Designing a helical minibinder against a Caloramator primase/NTPase C-terminal domain

The site posed a problem of mixed chemistry. On the target, the DNA primase/nucleoside triphosphatase C-terminal domain-containing protein of Caloramator sp. mosi_1, hydrophobic side chains lay among asparagines and acidic residues, so a binder had to cover nonpolar surface without leaving polar groups buried and unpaired. All structures were modelled, and all effects on binding were predicted from those models rather than measured.

Target sequence: MLYNNKFSESSKVQGALNEYEETNNPILGFFNSMDVAEILNQPTNEVYKRYQEFCIRDNLQPLSNIEFSRQVKRHFDIEIGDKKIQGKKYRVFIERTGTK

Starting binder sequence: SRAERWRAMTIGFNLREMDIAIRKLAERPGVSPEAMRSLSEQLERLERAFEEGGDLRELAAEVRRLYAEFRRVVRAVLAAEAAQ

Backbone model:
């Protein structure tokens, strides 16, 4: 039975990957796999949860909820508003009006 | 159309961010010049097709494939660095 020889190589490669990926915009991969319109009229917490799950699958460190929303609003014609669903109010991503 | 506007916005974002990411990768010592040229040429081709009004569904699929290739190149570069 062979012990311990491969641990340091695997950790070293994974550490280098983590450092490199931190220099890229972390929402690039997430929005590469989908049309951004898919988040319209969705609760912000549900979208953030999907983003977190994506990051886990791709071994990426996710942005905070606040910073994720800021990046979405920065790069797309999207803002956050309120929507009532069955009498409850939710924060949702919506199309920004007046973007001219 | 409205659907086309959103798809174009998504593609435009991906092209801009991928350009930044590829340029950063090119700054690493030991990266293959051939791999970097291949990625850059593919990106430039997609940028031209996007600017010329190409099929947005096809462009989105091609951008997705280029991103996957970019990730494979990144992993290869980092694995080679770790082996030294």
């Amino acid at each position: 039975m062979l012990y311990n020889n491969k641990f340091s190589e695997s950790s070293k490669v994974q550490g280098a990957l983590n450092e490199y990926e931190e220099t890229n915009n972390p929402i690039l991969g997430f929005f590469n796999s989908m049309d951004v319109a898919e988040i319209l009229n969705q609760p912000t917490n549900e979208v953030y949860k999907r983003y977190q799950e994506f990051c886990i699958r791709d071994n990426l460190q996710p942005l905070s909820n606040i910073e994720f929303s800021r990046q979405v609003k920065r790069h797309f014609d999207i803002e956050i508003g309120d929507k009532k669903i069955q009498g409850k109010k939710y924060r949702v991503f919506i199309e920004r009006t007046g973007t001219k | 159309s409205r659907a086309e506007r959103w798809r174009a916005m998504t593609i435009g974002f991906n092209l801009r961010e991928m350009d930044i990411a590829i340029r950063k990768l090119a700054e690493r010592p030991g990266v293959s010049p051939e791999a970097m040229r291949s990625l850059s040429e593919q990106l430039e081709r997609l940028e031209r097709a996007f600017e010329e009004g190409g099929d947005l569904r096809e462009l989105a699929a091609e951008v997705r494939r280029l991103y996957a290739e970019f990730r494979r190149v990144v992993r290869a570069v980092l694995a080679a660095e770790a082996a030294q």

The 84-residue binder initially met the target through its first and third helices. Each variant carried mutations in the binder and was made from, and compared with, the best design so far.

The R7H+R64N+V74K change seemed to hurt predicted binding badly. Binder Arg7 had formed a salt bridge with target Asp35, Arg64 had grazed the target's Asn32 and Ser33, and Val74 had rested on its Tyr20. No reliable pose emerged, so the cost could not be divided among the two lost arginines and the charge placed at a nonpolar contact.

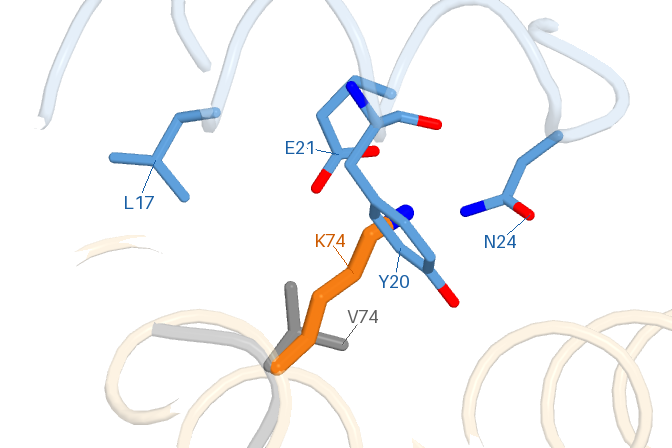
V74K, overlaid on the earlier pose near target Tyr20 and Glu21, with the old side chain gray, the new one orange and target residues blue. Throughout, dashed lines are the polar contacts of just the one model drawn; a bond that most other predictions lack is treated as absent in the text.

For F13L+K24E, predicted affinity was severely compromised. Binder Phe13 had nestled among target Ile27, Leu28, Phe31, His75 and Phe76, while binder Lys24 had hydrogen-bonded to the backbone of target Thr23. The complex could not be modelled with confidence. Leucine may have underfilled the hydrophobic patch, and glutamate may have been unwelcome on an acidic surface.

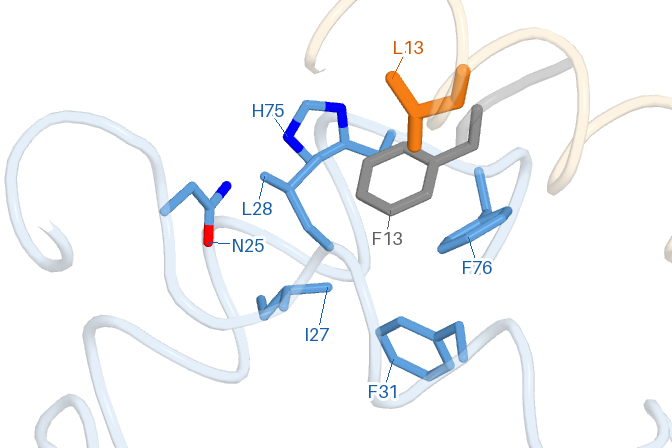
F13L among target Ile27, Leu28, Phe31, His75 and Phe76.

As for M18I+V63I, the binder was predicted to bind about as well as before. Binder Ile18 sat against target Leu28, which methionine had only brushed, and position 63 remained marginal to target Asn32. Small gains and losses elsewhere may have offset each other, and these conservative mutations were not kept.

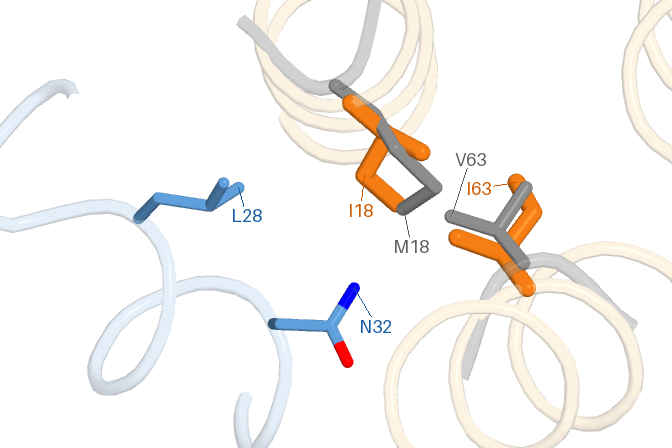
M18I+V63I beside target Leu28 and Asn32.

In modelled binding, the E17R+R71K variant was impaired. Binder Glu17 had hydrogen-bonded to target Asn25, whereas arginine bonded to the backbone of target Asn24 instead. Binder Lys71, shorter than arginine, failed to maintain the salt bridges to target Glu21 and Asp58. Either loss could have contributed, as could binder Phe13 slipping off target Leu28.

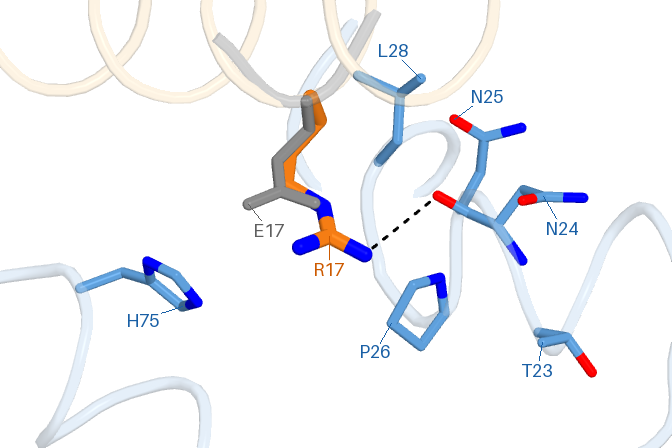
E17R near target Asn24, Asn25 and Leu28.

The W6R+M9E change appeared to do great harm to predicted binding. Binder Trp6 had spread across target Val36, Ala37, Leu40, Asp77, Ile78 and Glu95. Arginine paired with the target's Glu95 and the backbone of its Phe76, but retained nonpolar contact only with its Ala37. Binder Glu9 largely gave up methionine's contacts with target Phe76 and Asp77. The new polar bonds apparently could not replace the lost packing.

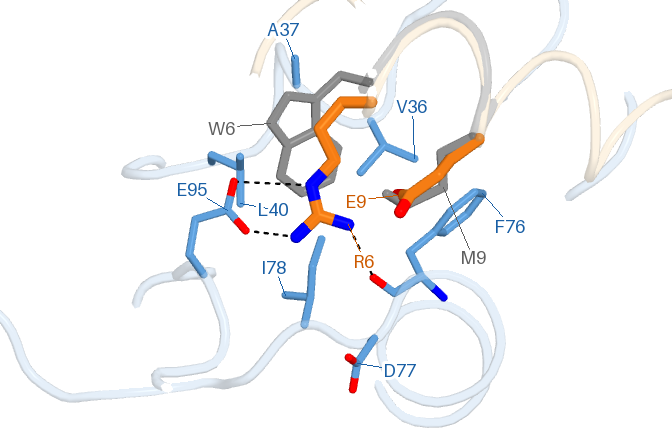
W6R+M9E near target Val36, Ala37, Leu40, Phe76, Asp77 and Glu95.

Computed affinity for E17S+Y67K fell sharply. Binder Tyr67 had lain over target Leu28, Gly29 and Asn32, where the absence of a side chain on glycine plausibly left room for a flat ring. Lysine offered no such face, and serine at binder position 17 was probably too short to reach target Asn25. The model gave no dependable placement.

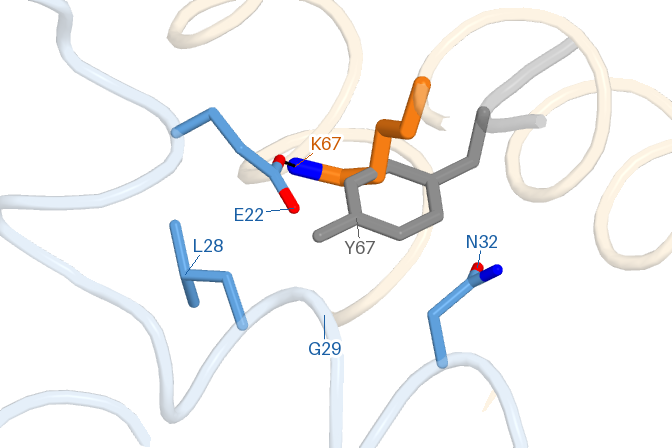
Y67K near target Leu28, Gly29 and Asn32.

With R2I+N14S, the binder ended up with far worse predicted binding. Binder Arg2 had been paired with target Glu95, and binder Asn14 had fitted against target Leu28 and Asn32 while hydrogen-bonding to the backbone of target Phe31. Isoleucine could not form a salt bridge and serine had less reach, but without a credible pose neither could be singled out.

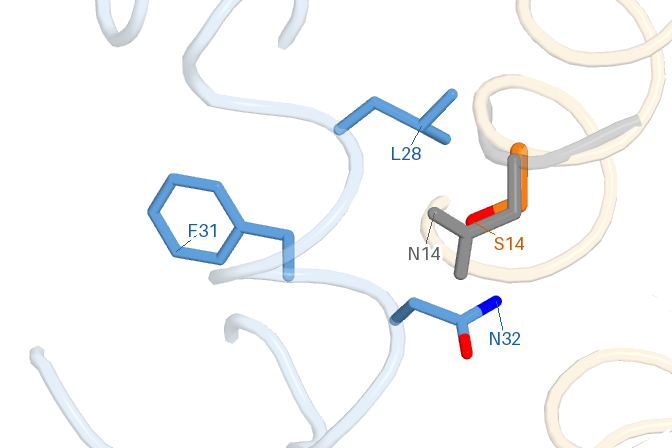
N14S, overlaid on the earlier pose, beside target Leu28, Phe31 and Asn32.

The A21S+L78Q variant was improved in predicted binding. Binder Ser21 lightly touched target Thr23, Asn24, Asn25 and Leu28, a mostly polar neighbourhood that might suit a hydroxyl. Binder Gln78, however, abandoned leucine's contacts with target Ala16, Leu17 and Tyr20, and the salt bridge from binder Arg71 to target Glu21 also disappeared. The contacts did not explain the gain. This variant became the best design so far.

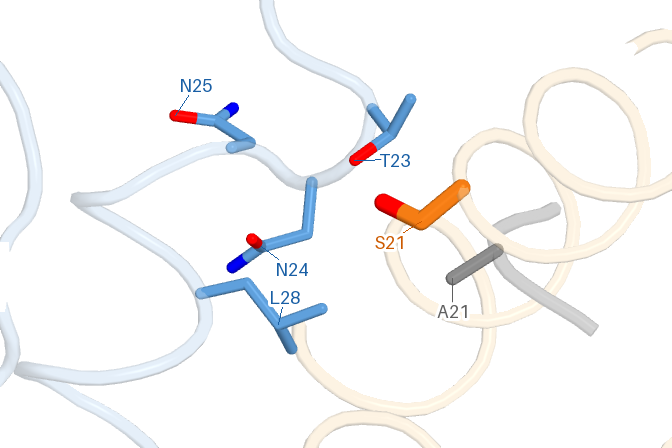
A21S near target Thr23, Asn24, Asn25 and Leu28.

The S21K+R71E change seemed highly damaging to predicted binding. Binder Arg71 had by then been hydrogen-bonding to target Asn24 and the backbone of target Asp58. Glutamate would have brought a like charge toward that aspartate, and lysine may have crowded the space around binder position 21. No trustworthy complex was obtained.

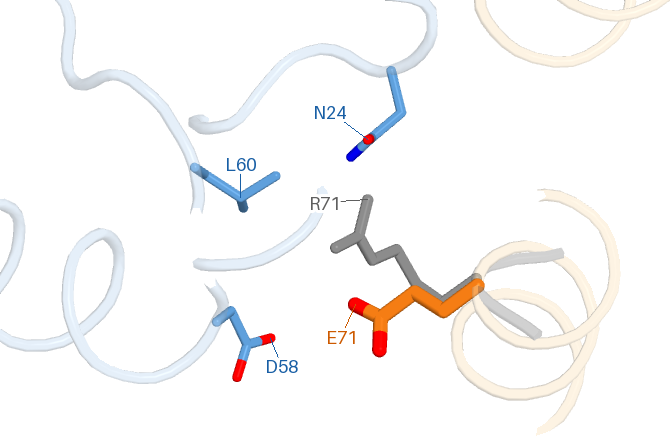
R71E, overlaid on the earlier pose, near target Asn24, Asp58 and Leu60.

Predicted affinity for R64I+Y67R was heavily compromised. Both original binder residues had leaned on target Asn32, with Tyr67 also covering target Leu28 and Gly29. The pose became uncertain, as it had with lysine at binder position 67, which suggested that a long cationic side chain was a poor substitute for the ring.

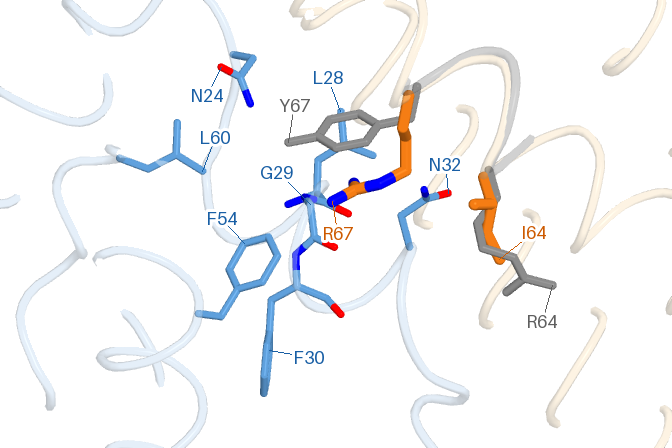
R64I+Y67R, overlaid on the earlier pose, near target Leu28, Gly29 and Asn32.

As for R7K+E17N+K24I, the binder was expected to bind much worse. Binder Lys7 made a salt bridge to target Asp35, which arginine had by then only skimmed. However, binder Asn17 lacked glutamate's hydrogen bond to target Asn25, binder Ile24 lost the light contact lysine had made, and binder Phe13 left target Leu28. The added ion pair apparently did not compensate.

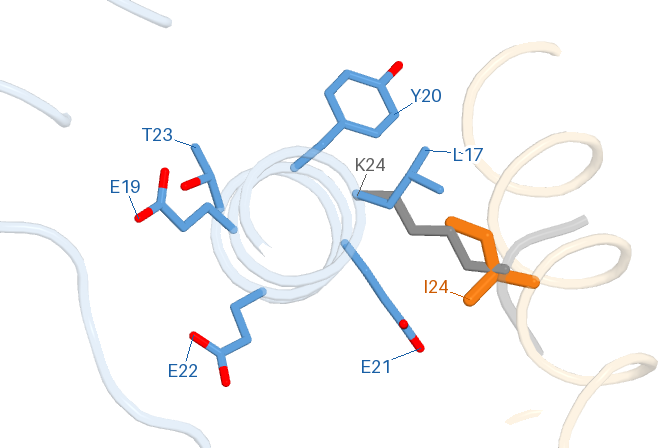
K24I near target Tyr20, Glu22 and Thr23.

In computed binding, the N14M+E17Q variant was greatly impaired. Binder Gln17 preserved the hydrogen bond to target Asn25, though without glutamate's charge. Binder Met14 still lay against target Leu28 and Asn32, but its side chain could not bond to the backbone of target Phe31. That missing bond was the most visible explanation, although the lost charge might also have mattered.

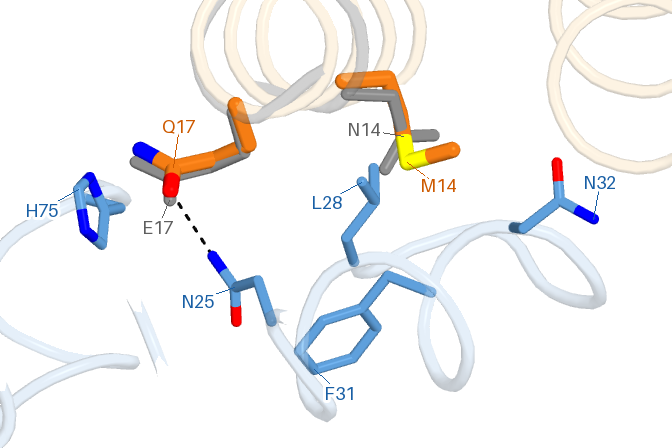
N14M+E17Q beside target Asn25, Leu28, Phe31 and Asn32.

The M18L+S21K+Y67D change appeared to weaken predicted binding drastically. Binder Met18 and Tyr67 had both pressed on target Leu28, with binder Ser21 at its edge. No convincing pose remained. A carboxylate in place of the ring would have suited that nonpolar surface poorly, although the bulky lysine was also suspect.

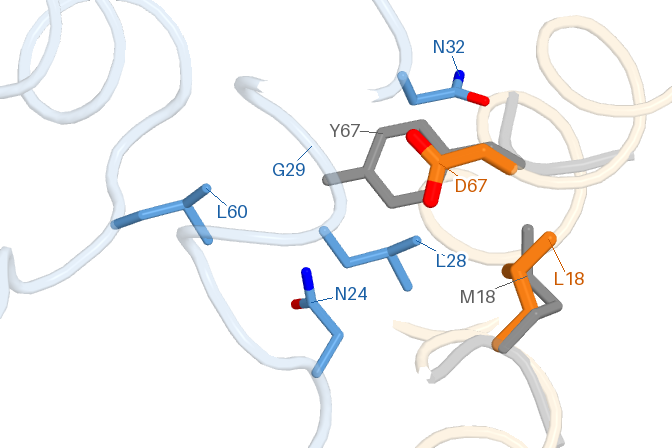
M18L+Y67D, overlaid on the earlier pose, near target Leu28, Gly29 and Asn32.

For W6R+K24E, modelled affinity was greatly reduced. Binder Lys24 had only brushed target Tyr20, Glu22 and Thr23, whereas binder Trp6 had covered the broad patch around target Val36 and Ile78. The variant could not be placed reliably. Losing the indole seemed the likelier cause, but repulsion between binder Glu24 and target Glu22 was also possible.

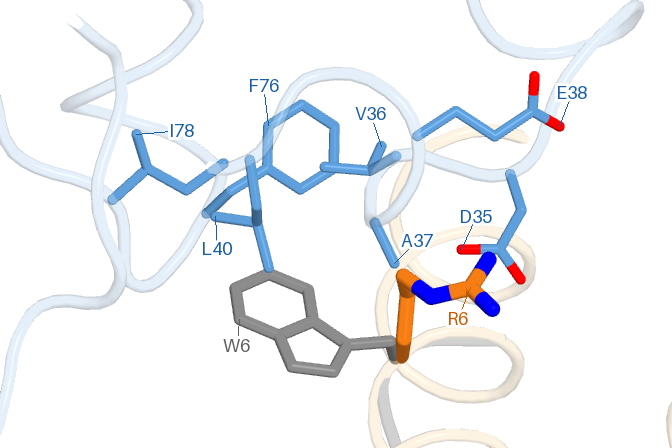
W6R, overlaid on the earlier pose, near target Val36, Ala37, Leu40 and Ile78.

With E17K+M18Y, predicted binding ended up far worse. Binder Tyr18 kept methionine's contact with target Leu28 and added a hydrogen bond to target Asn32. Binder Lys17 lost the bond to target Asn25, and binder Phe13 and Tyr67 both came away from target Leu28. The larger ring may have disturbed its neighbours, and the charge reversal may have added to the cost.

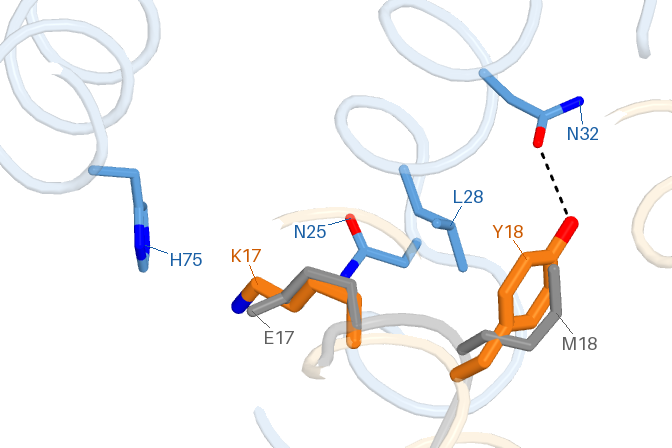
E17K+M18Y beside target Asn25, Leu28 and Asn32.

The N14H+R64E variant was strongly impaired in predicted binding. Binder Asn14 and Arg64 had both contacted target Asn32, the former also bonding to the backbone of target Phe31. The model did not settle on a reliable complex. Histidine may have mismatched the amide's geometry, while glutamate added negative charge facing an already acidic surface.

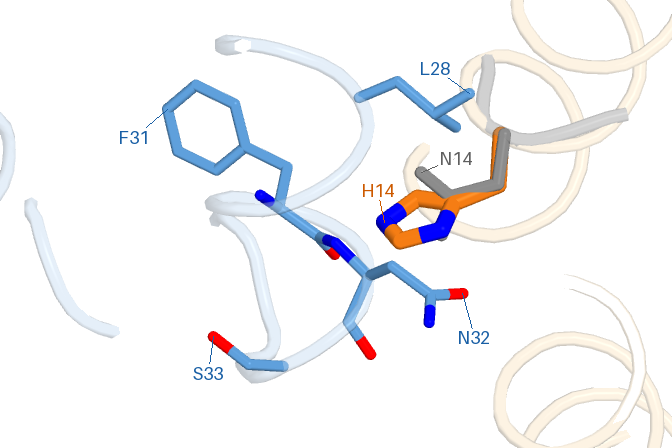
N14H, overlaid on the earlier pose, near target Leu28, Phe31 and Asn32.

The M9A+I20P change seemed to help predicted binding. Binder Ala9 gave up most of methionine's contact with target Phe76 and Asp77, and neither isoleucine nor proline at binder position 20 touched the target steadily. Elsewhere, binder Asn14 gained hydrogen bonds to the side chain and backbone of target Asn32, and binder Arg28 paired with target Glu19. Proline, which often bends a helix, may have reseated the first helix, but its effect was not isolated. Both mutations were carried forward.

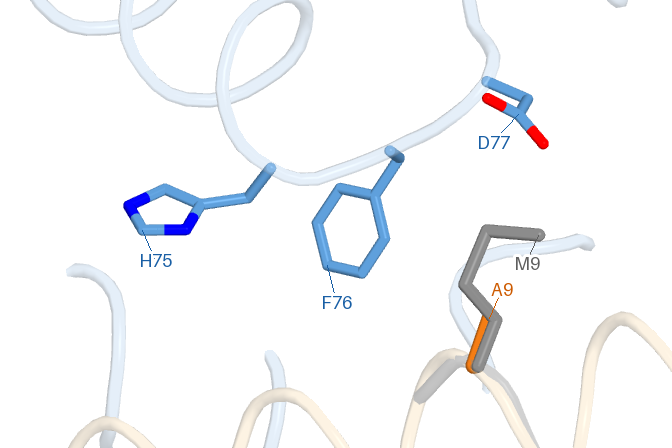
M9A near target His75, Phe76 and Asp77.

Predicted affinity for K24W+Y67K was badly compromised. Binder Lys24 had been lying along target Glu22 and Thr23, where tryptophan would have added bulk and removed a complementary charge. Binder Tyr67 was again taken from target Leu28, Gly29 and Asn32, and again the pose was unreliable.

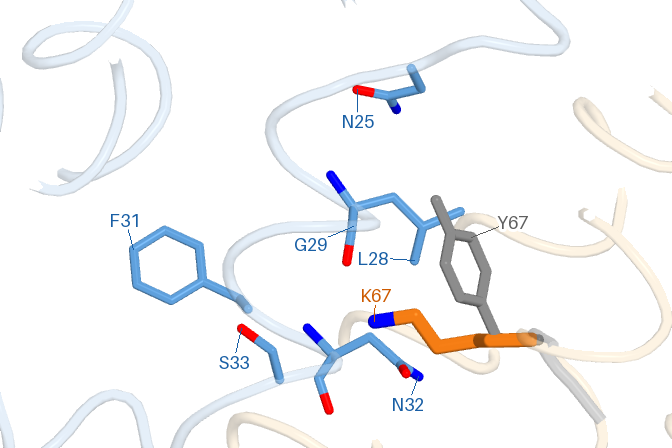
Y67K, overlaid on the earlier pose, near target Leu28, Gly29 and Asn32.

As for A26G+G30L+A61P, the binder was predicted to bind better. None of these positions, in the first helix, the following loop and the third helix, made steady target contact before or after. Binder Pro20 came to rest on target Glu22, while the salt bridge from binder Arg28 to target Glu19 was lost. The contacts offered little explanation, and an indirect effect on the binder's shape was plausible. The mutations were retained.

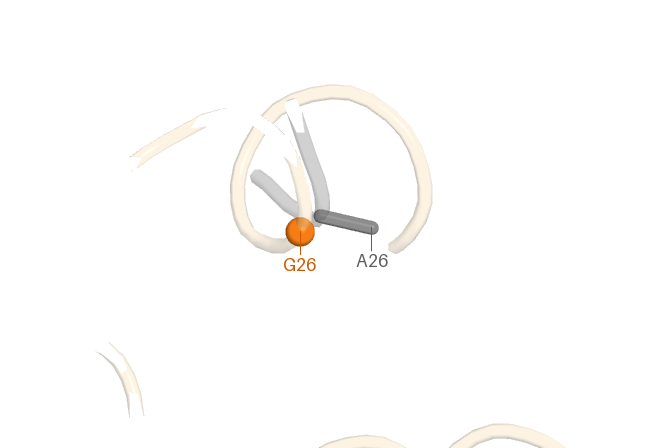
A26G, with no target residue close enough to be drawn.

This last variant was the best overall. It carried M9A+I20P+A21S+A26G+G30L+A61P+L78Q, had a confidently modelled interface, and was predicted to bind far better than the starting design.

Final binder sequence: SRAERWRAATIGFNLREMDPSIRKLGERPLVSPEAMRSLSEQLERLERAFEEGGDLRELAPEVRRLYAEFRRVVRAVQAAEAAQ

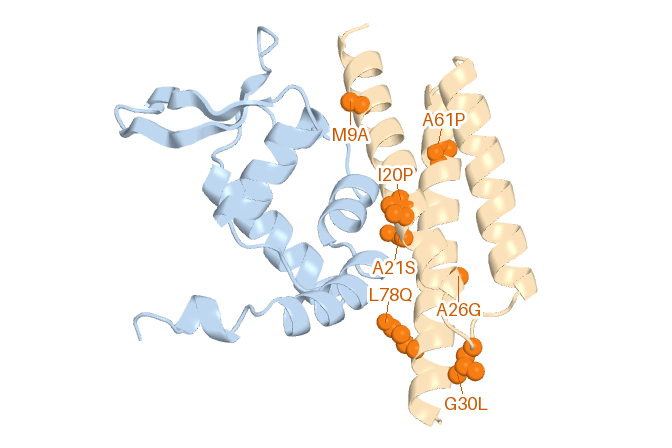
The whole final complex, with the target pale blue, the binder pale orange and side chains differing from the start shown as orange spheres.

Taken together, the predictions favored aromatic binder side chains at the nonpolar patches: Trp6 over target Val36, Ala37, Leu40 and Ile78, Phe13 among target Ile27, Leu28, Phe31, His75 and Phe76, and Tyr67 over target Leu28, Gly29 and Asn32. They also favored closely matched polar partners, with binder Asn14 bonding to target Phe31 and Asn32, binder Glu17 to target Asn25, and binder Arg71 to target Thr23 and Asn24. Binder Thr10 and a small Ser21 bonded to the target backbone at Val36 and Glu22, and binder Arg2, Lys24 and Arg64 supplied positive charge around the edge.

The predictions argued against shrinking those aromatics or replacing them with charged residues, substituting binder Asn14 or Glu17, putting lysine at binder position 21, and introducing glutamate at binder positions 24, 64 or 71. Because mutations always came in groups, these preferences remained inferences. Every predicted gain left the central contact residues in place and altered only peripheral or noncontacting positions.